Substitutions in a nanobody against a DUF5133 domain-containing protein

The target was a DUF5133 domain-containing protein, possibly a single domain of it. The site lay on its helices and mixed hydrophobic with charged side chains.

Target sequence: MIIPAEKELRSVLARFAQARIEHDVCPTGLTSRTLEDTTYTLCVMTGARTAEEALRTADALLEQYADRTSVSREDEALAA

Starting nanobody (VHH): EVQLLESGGGEVQPGGSLRLSCAASGFEISEDIMSWYRQAPGKQREWVSEILFRRSKHYAESVKGRFTISRDNAKNTLYLQMSSLRAEDTAVYYCAKLSFAMPFGGGYHWGQGTLVTVKP

The predicted pose of the binder on its target:
């Protein structure tokens, strides 16, 4: 799996969260399309089939970005 | 039954701080997505912050660096620590639980809201 850039993932997560509330408050063709578009983008980025699965994967990816930083530092010390 | 009760709102000067609380019952907040939303007078409700299933947090650009979402699983309570408050942060703040039982990727369970007023 190609890991999405952290900044891009966080941007899509923010857009998805806003699209969810806009559609909930005012369900129109525009807000429905925006919600569908952001859901699709998030699913493609995470390799998920559903919004729930995408959010679970995004949660793991955000932790993975932190772990990659930690692993990179430890790998610099020694590789046997 | 899912219930959410916000508290901690009040009046504060620009640059001030407040901590909002959301007491949850009927589910465990540690296993769900919990969010804060706000609605200023005459505006649509807008997303503020969200904590994902395990612990990952993300924020709207307008509050990033000033607000911190957190939770206390033992008390089943969600928090929003607000600092560097501005006049535009004046709104009713709502706690929300995202539900995936709905066809459009989920619906919401809402609290009653707590008013935050930042005096000019």
């Amino acid at each position: 799996m190609i890991i999405p850039a952290e900044k891009e993932l966080r941007s899509v997560l923010a857009r998805f969260a806003q699209a969810r509330i806009e559609h909930d408050v005012c369900p129109t063709g525009l807000t429905s399309r925006t919600l569908e578009d952001t859901t699709y983008t998030l699913c493609v980025m995470t390799g998920a089939r559903t919004a729930e699965e995408a959010l679970r994967t995004a949660d793991a990816l955000l932790e993975q970005y932190a772990d990659r930083t930690s692993v990179s530092r430890e790998d610099e010390a020694l590789a046997a | 039954e899912v219930q959410l009760l916000e508290s901690g709102g009040g009046e504060v000067q620009p640059g001030g701080s407040l901590r909002l609380s959301c007491a949850a019952s009927g589910f465990e907040i540690s296993e769900d997505i919990m969010s804060w939303y706000r609605q200023a007078p005459g505006k649509q409700r807008e997303w503020v912050s969200e904590i994902l299933f395990r612990r990952s947090k993300h924020y709207a650009e307008s509050v990033k660096g000033r607000f911190t979402i957190s939770r206390d699983n033992a008390k089943n309570t969600l928090y929003l620590q607000m600092s560097s408050l501005r006049a535009e942060d004046t709104a009713v703040y709502y706690c929300a639980k995202l539900s995936f039982a709905m066809p459009f990727g989920g619906g919401y369970h809402w609290g009653q809201g707590t008013l935050v007023t930042v005096k000019p």

All structures and changes in binding were computed, not measured. Numbering is sequential along each chain and follows no antibody scheme. Each candidate carried substitutions in the template, the best binder up to that point.

1. With Glu50 to Arg, Leu52 to Asn, Leu98 to His and Tyr108 to Trp, the binder likely ranked far below the template. Binder Glu50, Leu98 and Tyr108 had all engaged target Arg20, and the candidate had no reliable pose. Turning the Glu50 salt bridge into a meeting of two arginines may have contributed.

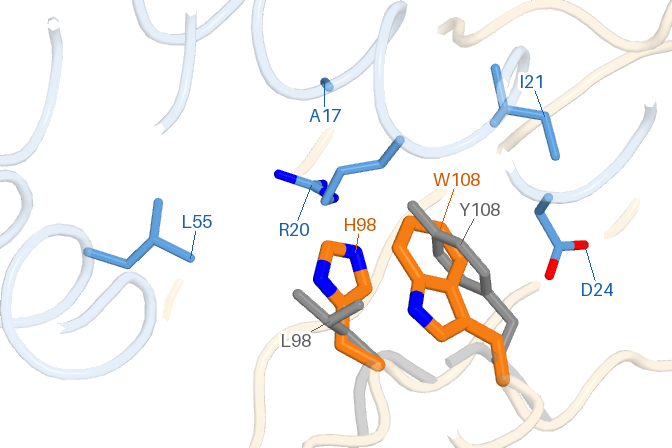
Tyr108 to Trp and Leu98 to His on the template's pose, with old side chains gray, new ones orange, and target residues including Arg20 and Asp24 blue. The close-ups each come from a single predicted structure, whose polar contacts are dashed; the text counts only contacts that most of the models share.

2. Predicted binding with Arg55 to Gly and Phe100 to Val held about level. Glycine gave up packing against target Glu63, and valine reached only target Glu52, where the ring had also covered Ala51 and Leu55. New contacts elsewhere, with target Asp59 and Thr39, may have compensated. The template was kept.

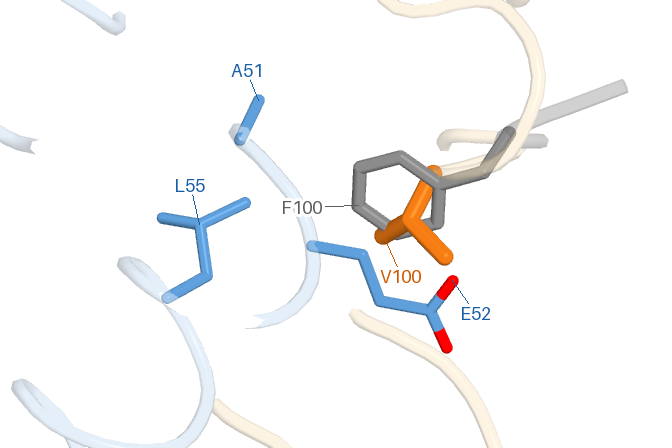
Phe100 to Val beside target Ala51, Glu52 and Leu55.

3. Provided Leu52 to Lys, Phe53 to Gln and Tyr108 to Glu were present, the binder's hold was expected to loosen greatly. The old side chains had rested on target Asp59, Leu55 and Arg20, respectively. No pose was dependable, perhaps because the polar replacements could not supply that packing.

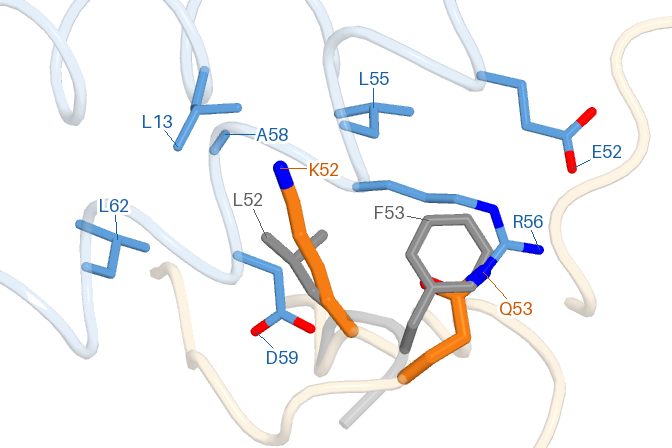
Leu52 to Lys and Phe53 to Gln on the template's pose, near target Leu55, Arg56 and Asp59.

4. With Glu50 to Asp, Leu52 to Lys, Arg55 to His and Phe100 to Asn, the binder likely ranked far below the template. Its placement was uncertain. The shorter acid may have fallen short of target Arg20, while two hydrophobic side chains also left the interface.

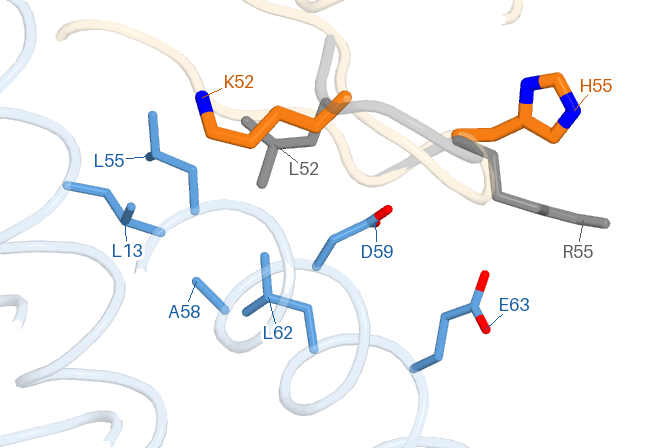
Leu52 to Lys and Arg55 to His on the template's pose, near target Asp59 and Glu63.

5. Modelled binding with Arg54 to Leu and Ser56 to Lys worsened sharply, leaving no trustworthy pose. Binder Arg54 had formed a salt bridge with target Glu63, and Ser56 had hydrogen-bonded to target Asp59. Lysine may have been too long for the serine's place.

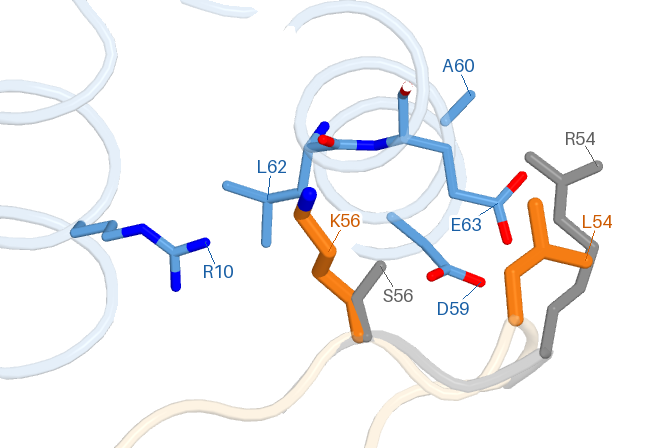
Ser56 to Lys and Arg54 to Leu on the template's pose, near target Asp59, Leu62 and Glu63.

6. Given Phe53 to Leu and Arg54 to Trp, the binder's hold was predicted to loosen greatly. The candidate lacked both the ring that had lain against target Leu55 and Arg56 and the charge that had paired with target Glu63. Either loss could have mattered, and no convincing pose emerged.

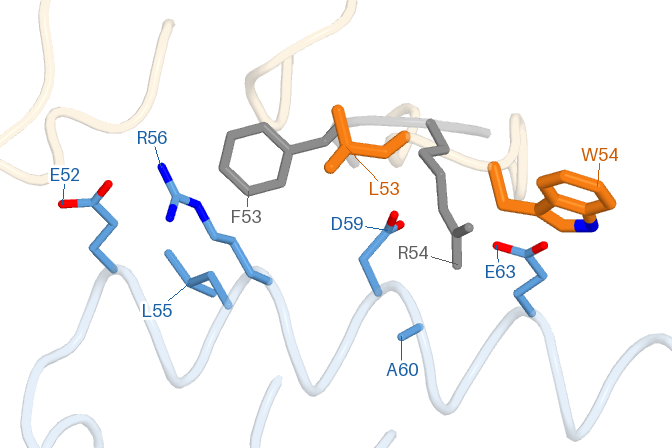
Arg54 to Trp and Phe53 to Leu near target Leu55, Arg56 and Glu63.

7. With Leu52 to Asp and Tyr108 to Val, the binder likely ranked far below the template. It could not be placed reliably. Binder Asp52 may have repelled target Asp59, against which leucine had packed, and valine could not reproduce the tyrosine's hydrogen bond to target Arg20.

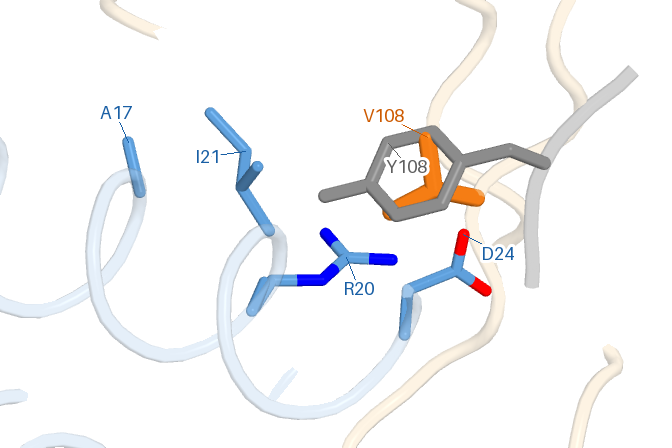
Tyr108 to Val near target Arg20, Ile21 and Asp24.

8. Computed binding with Ser35 to Asn, Arg54 to Tyr and Lys57 to Gly held roughly steady. Binder Tyr54 kept the backbone hydrogen bond to target Asp59 and packed against target Glu63, suggesting that the salt bridge was replaceable. Binder Gly57 lost the backbone bond to target Arg10, and position 35 still only grazed target Arg20. Nothing was carried forward.

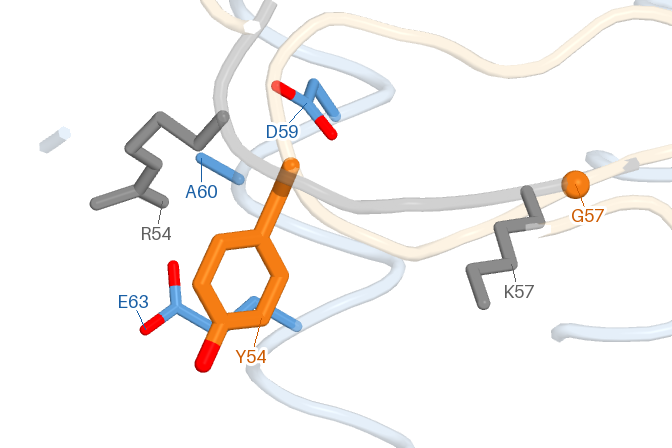
Arg54 to Tyr and Lys57 to Gly, with target Asp59, Ala60 and Glu63.

9. Provided Arg54 to His, Ser56 to His and Lys57 to Trp were present, the binder's hold was expected to stay about the same. Binder His56 made no lasting contact, but His54 hydrogen-bonded to and packed against target Asp59, possibly covering for the serine. Binder Trp57 retained the backbone bond to target Arg10. The template stayed.

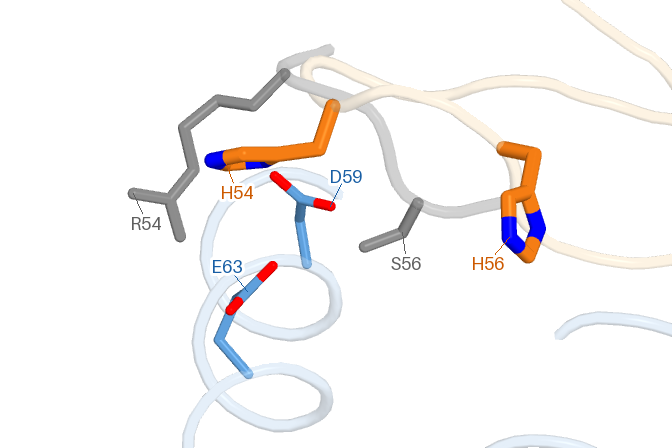
Ser56 to His and Arg54 to His near target Asp59 and Glu63, with the template laid onto the candidate's pose.

10. With Arg54 to His and Tyr108 to Thr, the binder likely ranked alongside the template, which was retained. Histidine lost the salt bridge but kept the backbone bond to target Asp59. Threonine left target Arg20 and hydrogen-bonded to target Asp24, while binder Arg45 gained packing against target Val25, perhaps balancing the losses.

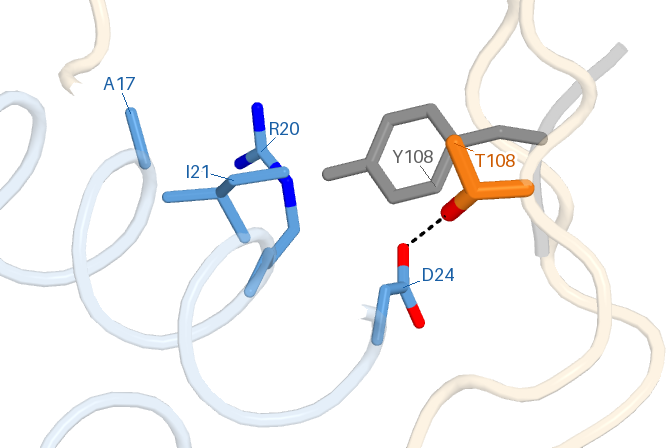
Tyr108 to Thr near target Arg20, Ile21 and Asp24.

11. Predicted binding with Leu52 to Ile, Phe53 to Arg, Leu98 to Arg and Phe104 to Pro worsened greatly. Binder Phe53 and Leu98 had lain against target Arg56 and Arg20, respectively, so both new arginines risked repulsion. There was no reliable pose to confirm this.

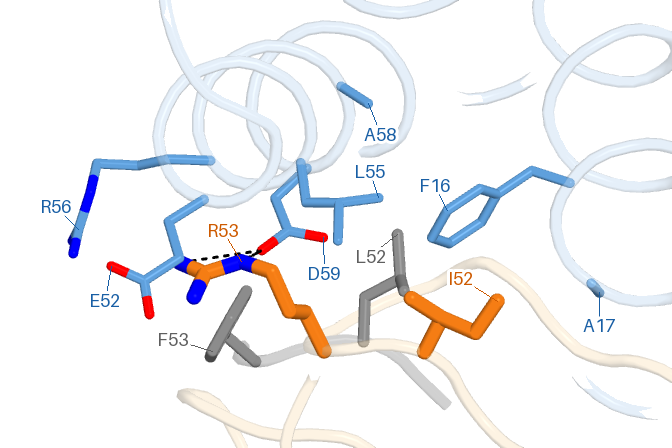
Phe53 to Arg and Leu52 to Ile near target Leu55, Arg56 and Asp59.

12. Given Lys57 to Thr and Leu98 to Phe, the binder's hold was expected to tighten. The contacts did not explain the gain: position 57 still bonded through its backbone to target Arg10, and position 98 still packed against target Arg20. Removing a positive charge near one arginine, or offering a ring to the other, may have helped. This candidate became the template.

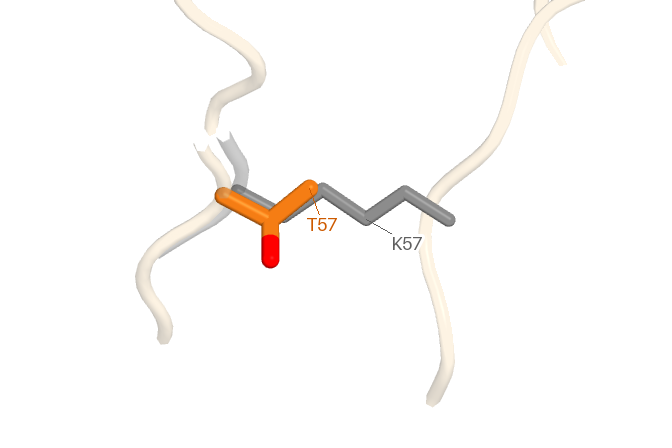
Lys57 to Thr, with no target residue close enough to be drawn.

13. With Ile33 to Gln, Leu52 to Val, Phe53 to Arg and Arg55 to Asn, the binder likely ranked far below the template. Its pose was unresolved. Plausible costs were the loss of hydrophobic cover over target Leu55, from binder Ile33 and Phe53, and of the salt bridge from Arg55 to target Glu63.

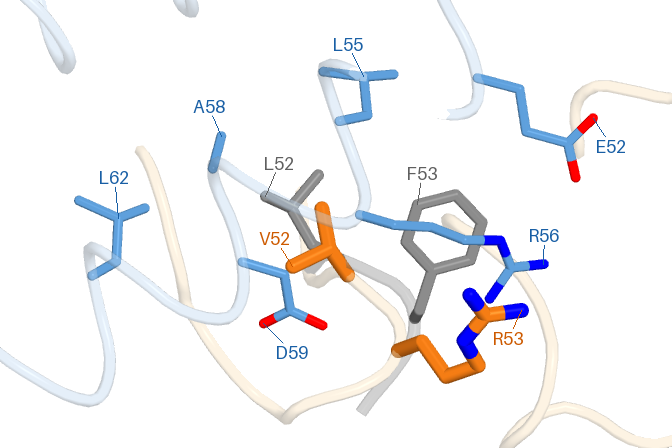
Phe53 to Arg and Leu52 to Val on the template's pose, near target Leu55, Arg56 and Asp59.

14. Modelled binding with Ile33 to Tyr, Phe53 to Tyr, Arg54 to Phe and His58 to Ile improved greatly. Binder Tyr33 and Ile58 kept the packing against target Leu55 and Leu13, respectively. Tyr53 left target Leu55, stayed on Arg56 and gained a backbone hydrogen bond to Asp59, while Phe54 exchanged the salt bridge with target Glu63 for packing. Elsewhere, binder Tyr108 gained a bond to the backbone of target Ile21, and binder Glu50 lost its salt bridge. Better overall fit may have outweighed the lost charge pairs, though no substitution was isolated. All four entered the template.

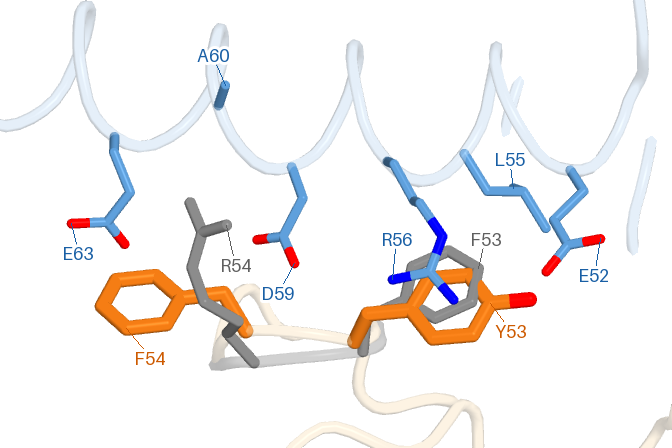
Phe53 to Tyr and Arg54 to Phe near target Arg56, Asp59 and Glu63.

15. Provided Leu52 to Gln, Phe100 to Asn and Tyr108 to Lys were present, the binder's hold was predicted to loosen sharply. No dependable pose was found. Polar side chains may have undone the packing against target Asp59 and Leu55, and lysine would have put a positive charge near target Arg20.

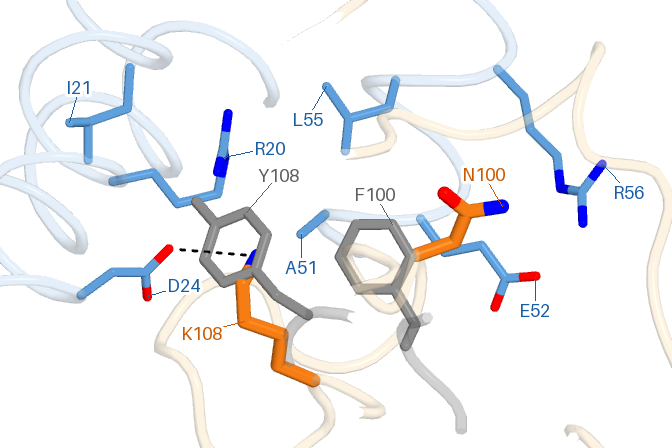
Phe100 to Asn and Tyr108 to Lys near target Arg20, Asp24 and Leu55.

16. With Tyr53 to Arg, Ile58 to Glu, Phe100 to Ser and Tyr108 to Asp, the binder likely ranked far below the template. Three aromatic rings and the isoleucine against target Leu13 all became charged or small and polar. The pose was uncertain, presumably because too little packing surface remained.

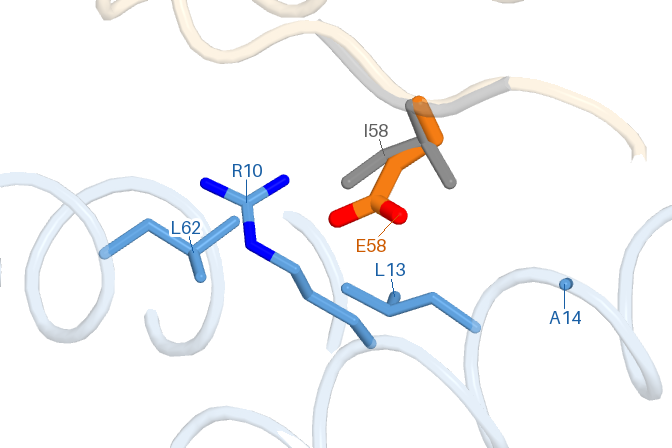
Ile58 to Glu on the template's pose, near target Arg10, Leu13 and Ala14.

17. Computed binding with Tyr53 to Phe and Ile58 to Asn worsened greatly. Binder Phe53 regained target Leu55 but lost the backbone bond to target Asp59. Asn58 traded target Leu13 for hydrogen bonds and packing with target Arg10. Contacts also vanished between binder Gln44, Phe54 and Tyr108 and target Val25, Glu63 and the Ile21 backbone, respectively, suggesting a wider shift in fit.

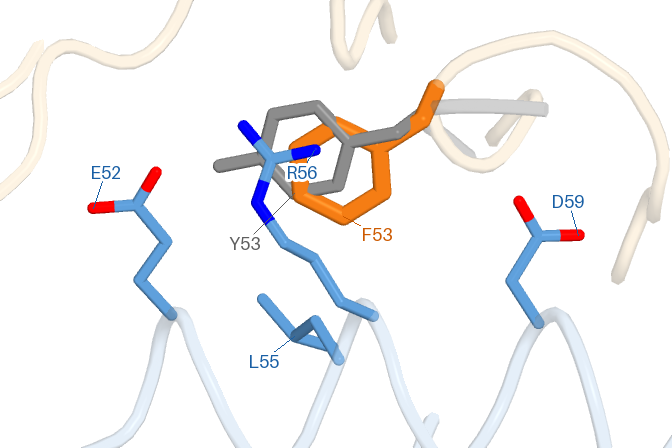
Tyr53 to Phe near target Leu55, Arg56 and Asp59.

18. Given Ser56 to Lys, Ile58 to Leu, Phe100 to Arg and Tyr108 to Leu, the binder's hold was expected to loosen greatly. Its placement was unreliable. Lysine may have crowded target Asp59 and Leu62, and the rings that had covered target Ala51 and Ile21 were gone.

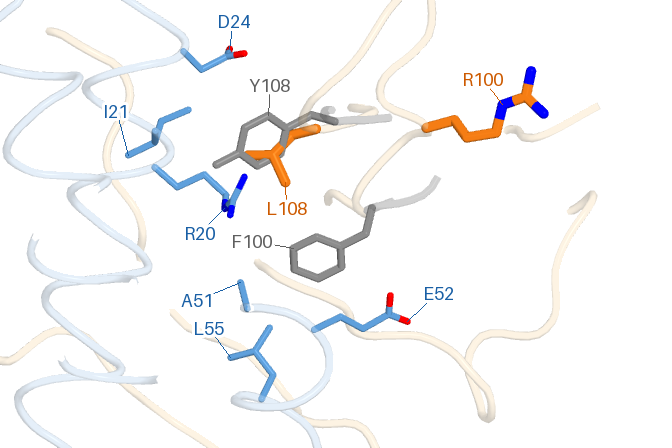
Phe100 to Arg and Tyr108 to Leu on the template's pose, near target Arg20, Ile21, Ala51 and Leu55.

19. With Phe54 to Arg, Ser56 to Ala and Ile58 to Asn, the binder likely ranked above the template. Binder Arg54 restored the salt bridge to target Glu63. Ala56 lost the serine's side-chain hydrogen bonds but kept its backbone bond to target Asp59 and its packing, while binder Leu52 gained contact with target Ala58. Asn58 engaged target Arg10 as in candidate 17, so the opposite outcomes probably reflected the accompanying substitutions. All three were kept.

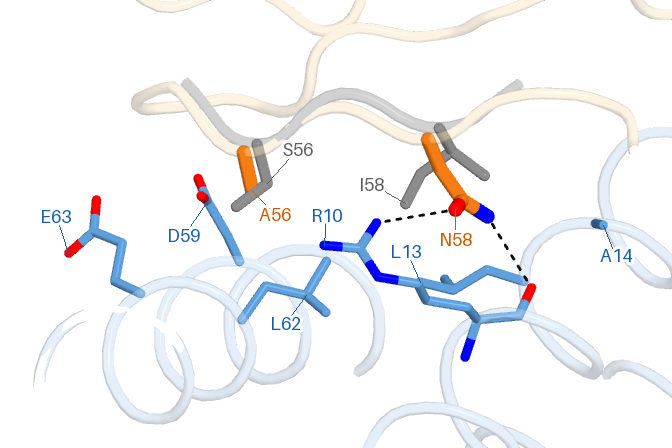
Ser56 to Ala and Ile58 to Asn near target Arg10, Asp59 and Leu62.

Candidate 19 was the best of the series and was predicted to bind far better than the start. It differed from the start by Tyr33, Tyr53, Ala56, Thr57, Asn58 and Phe98.

Final sequence: EVQLLESGGGEVQPGGSLRLSCAASGFEISEDYMSWYRQAPGKQREWVSEILYRRATNYAESVKGRFTISRDNAKNTLYLQMSSLRAEDTAVYYCAKFSFAMPFGGGYHWGQGTLVTVKP

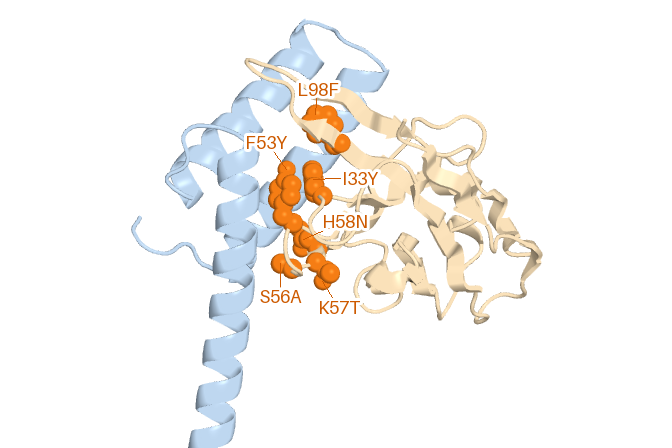
The whole final complex, with the target pale blue, the binder pale orange and side chains that differ from the start as orange spheres.

The predictions favored a CDR2 fitted closely around target Asp59, with leucine at 52, an aromatic ring at 53 (tyrosine in the best designs), and backbone hydrogen bonds from 53, 54 and 56. Binder Arg54 and Arg55 paired with target Glu63, although each was replaceable in some combinations. Small Ser or Ala suited position 56, where His was also tolerated, and binder Thr57 and Asn58 engaged target Arg10.

They also favored aromatic side chains at binder positions 33, 98 and 108 around target Arg20, and Phe100 against target Ala51, Glu52 and Leu55, with Val100 and Thr108 tolerated. In the binder's framework, Tyr37, Arg45 and Trp110 covered target Ile21, and Trp47 lay against target Ala14 and Ala17.

The predictions disfavored every candidate that replaced binder Leu52, removed the ring at 53, put lysine at 56, made 100 polar or placed a charge at 108. Those substitutions always came with others, so their individual costs remained inferences.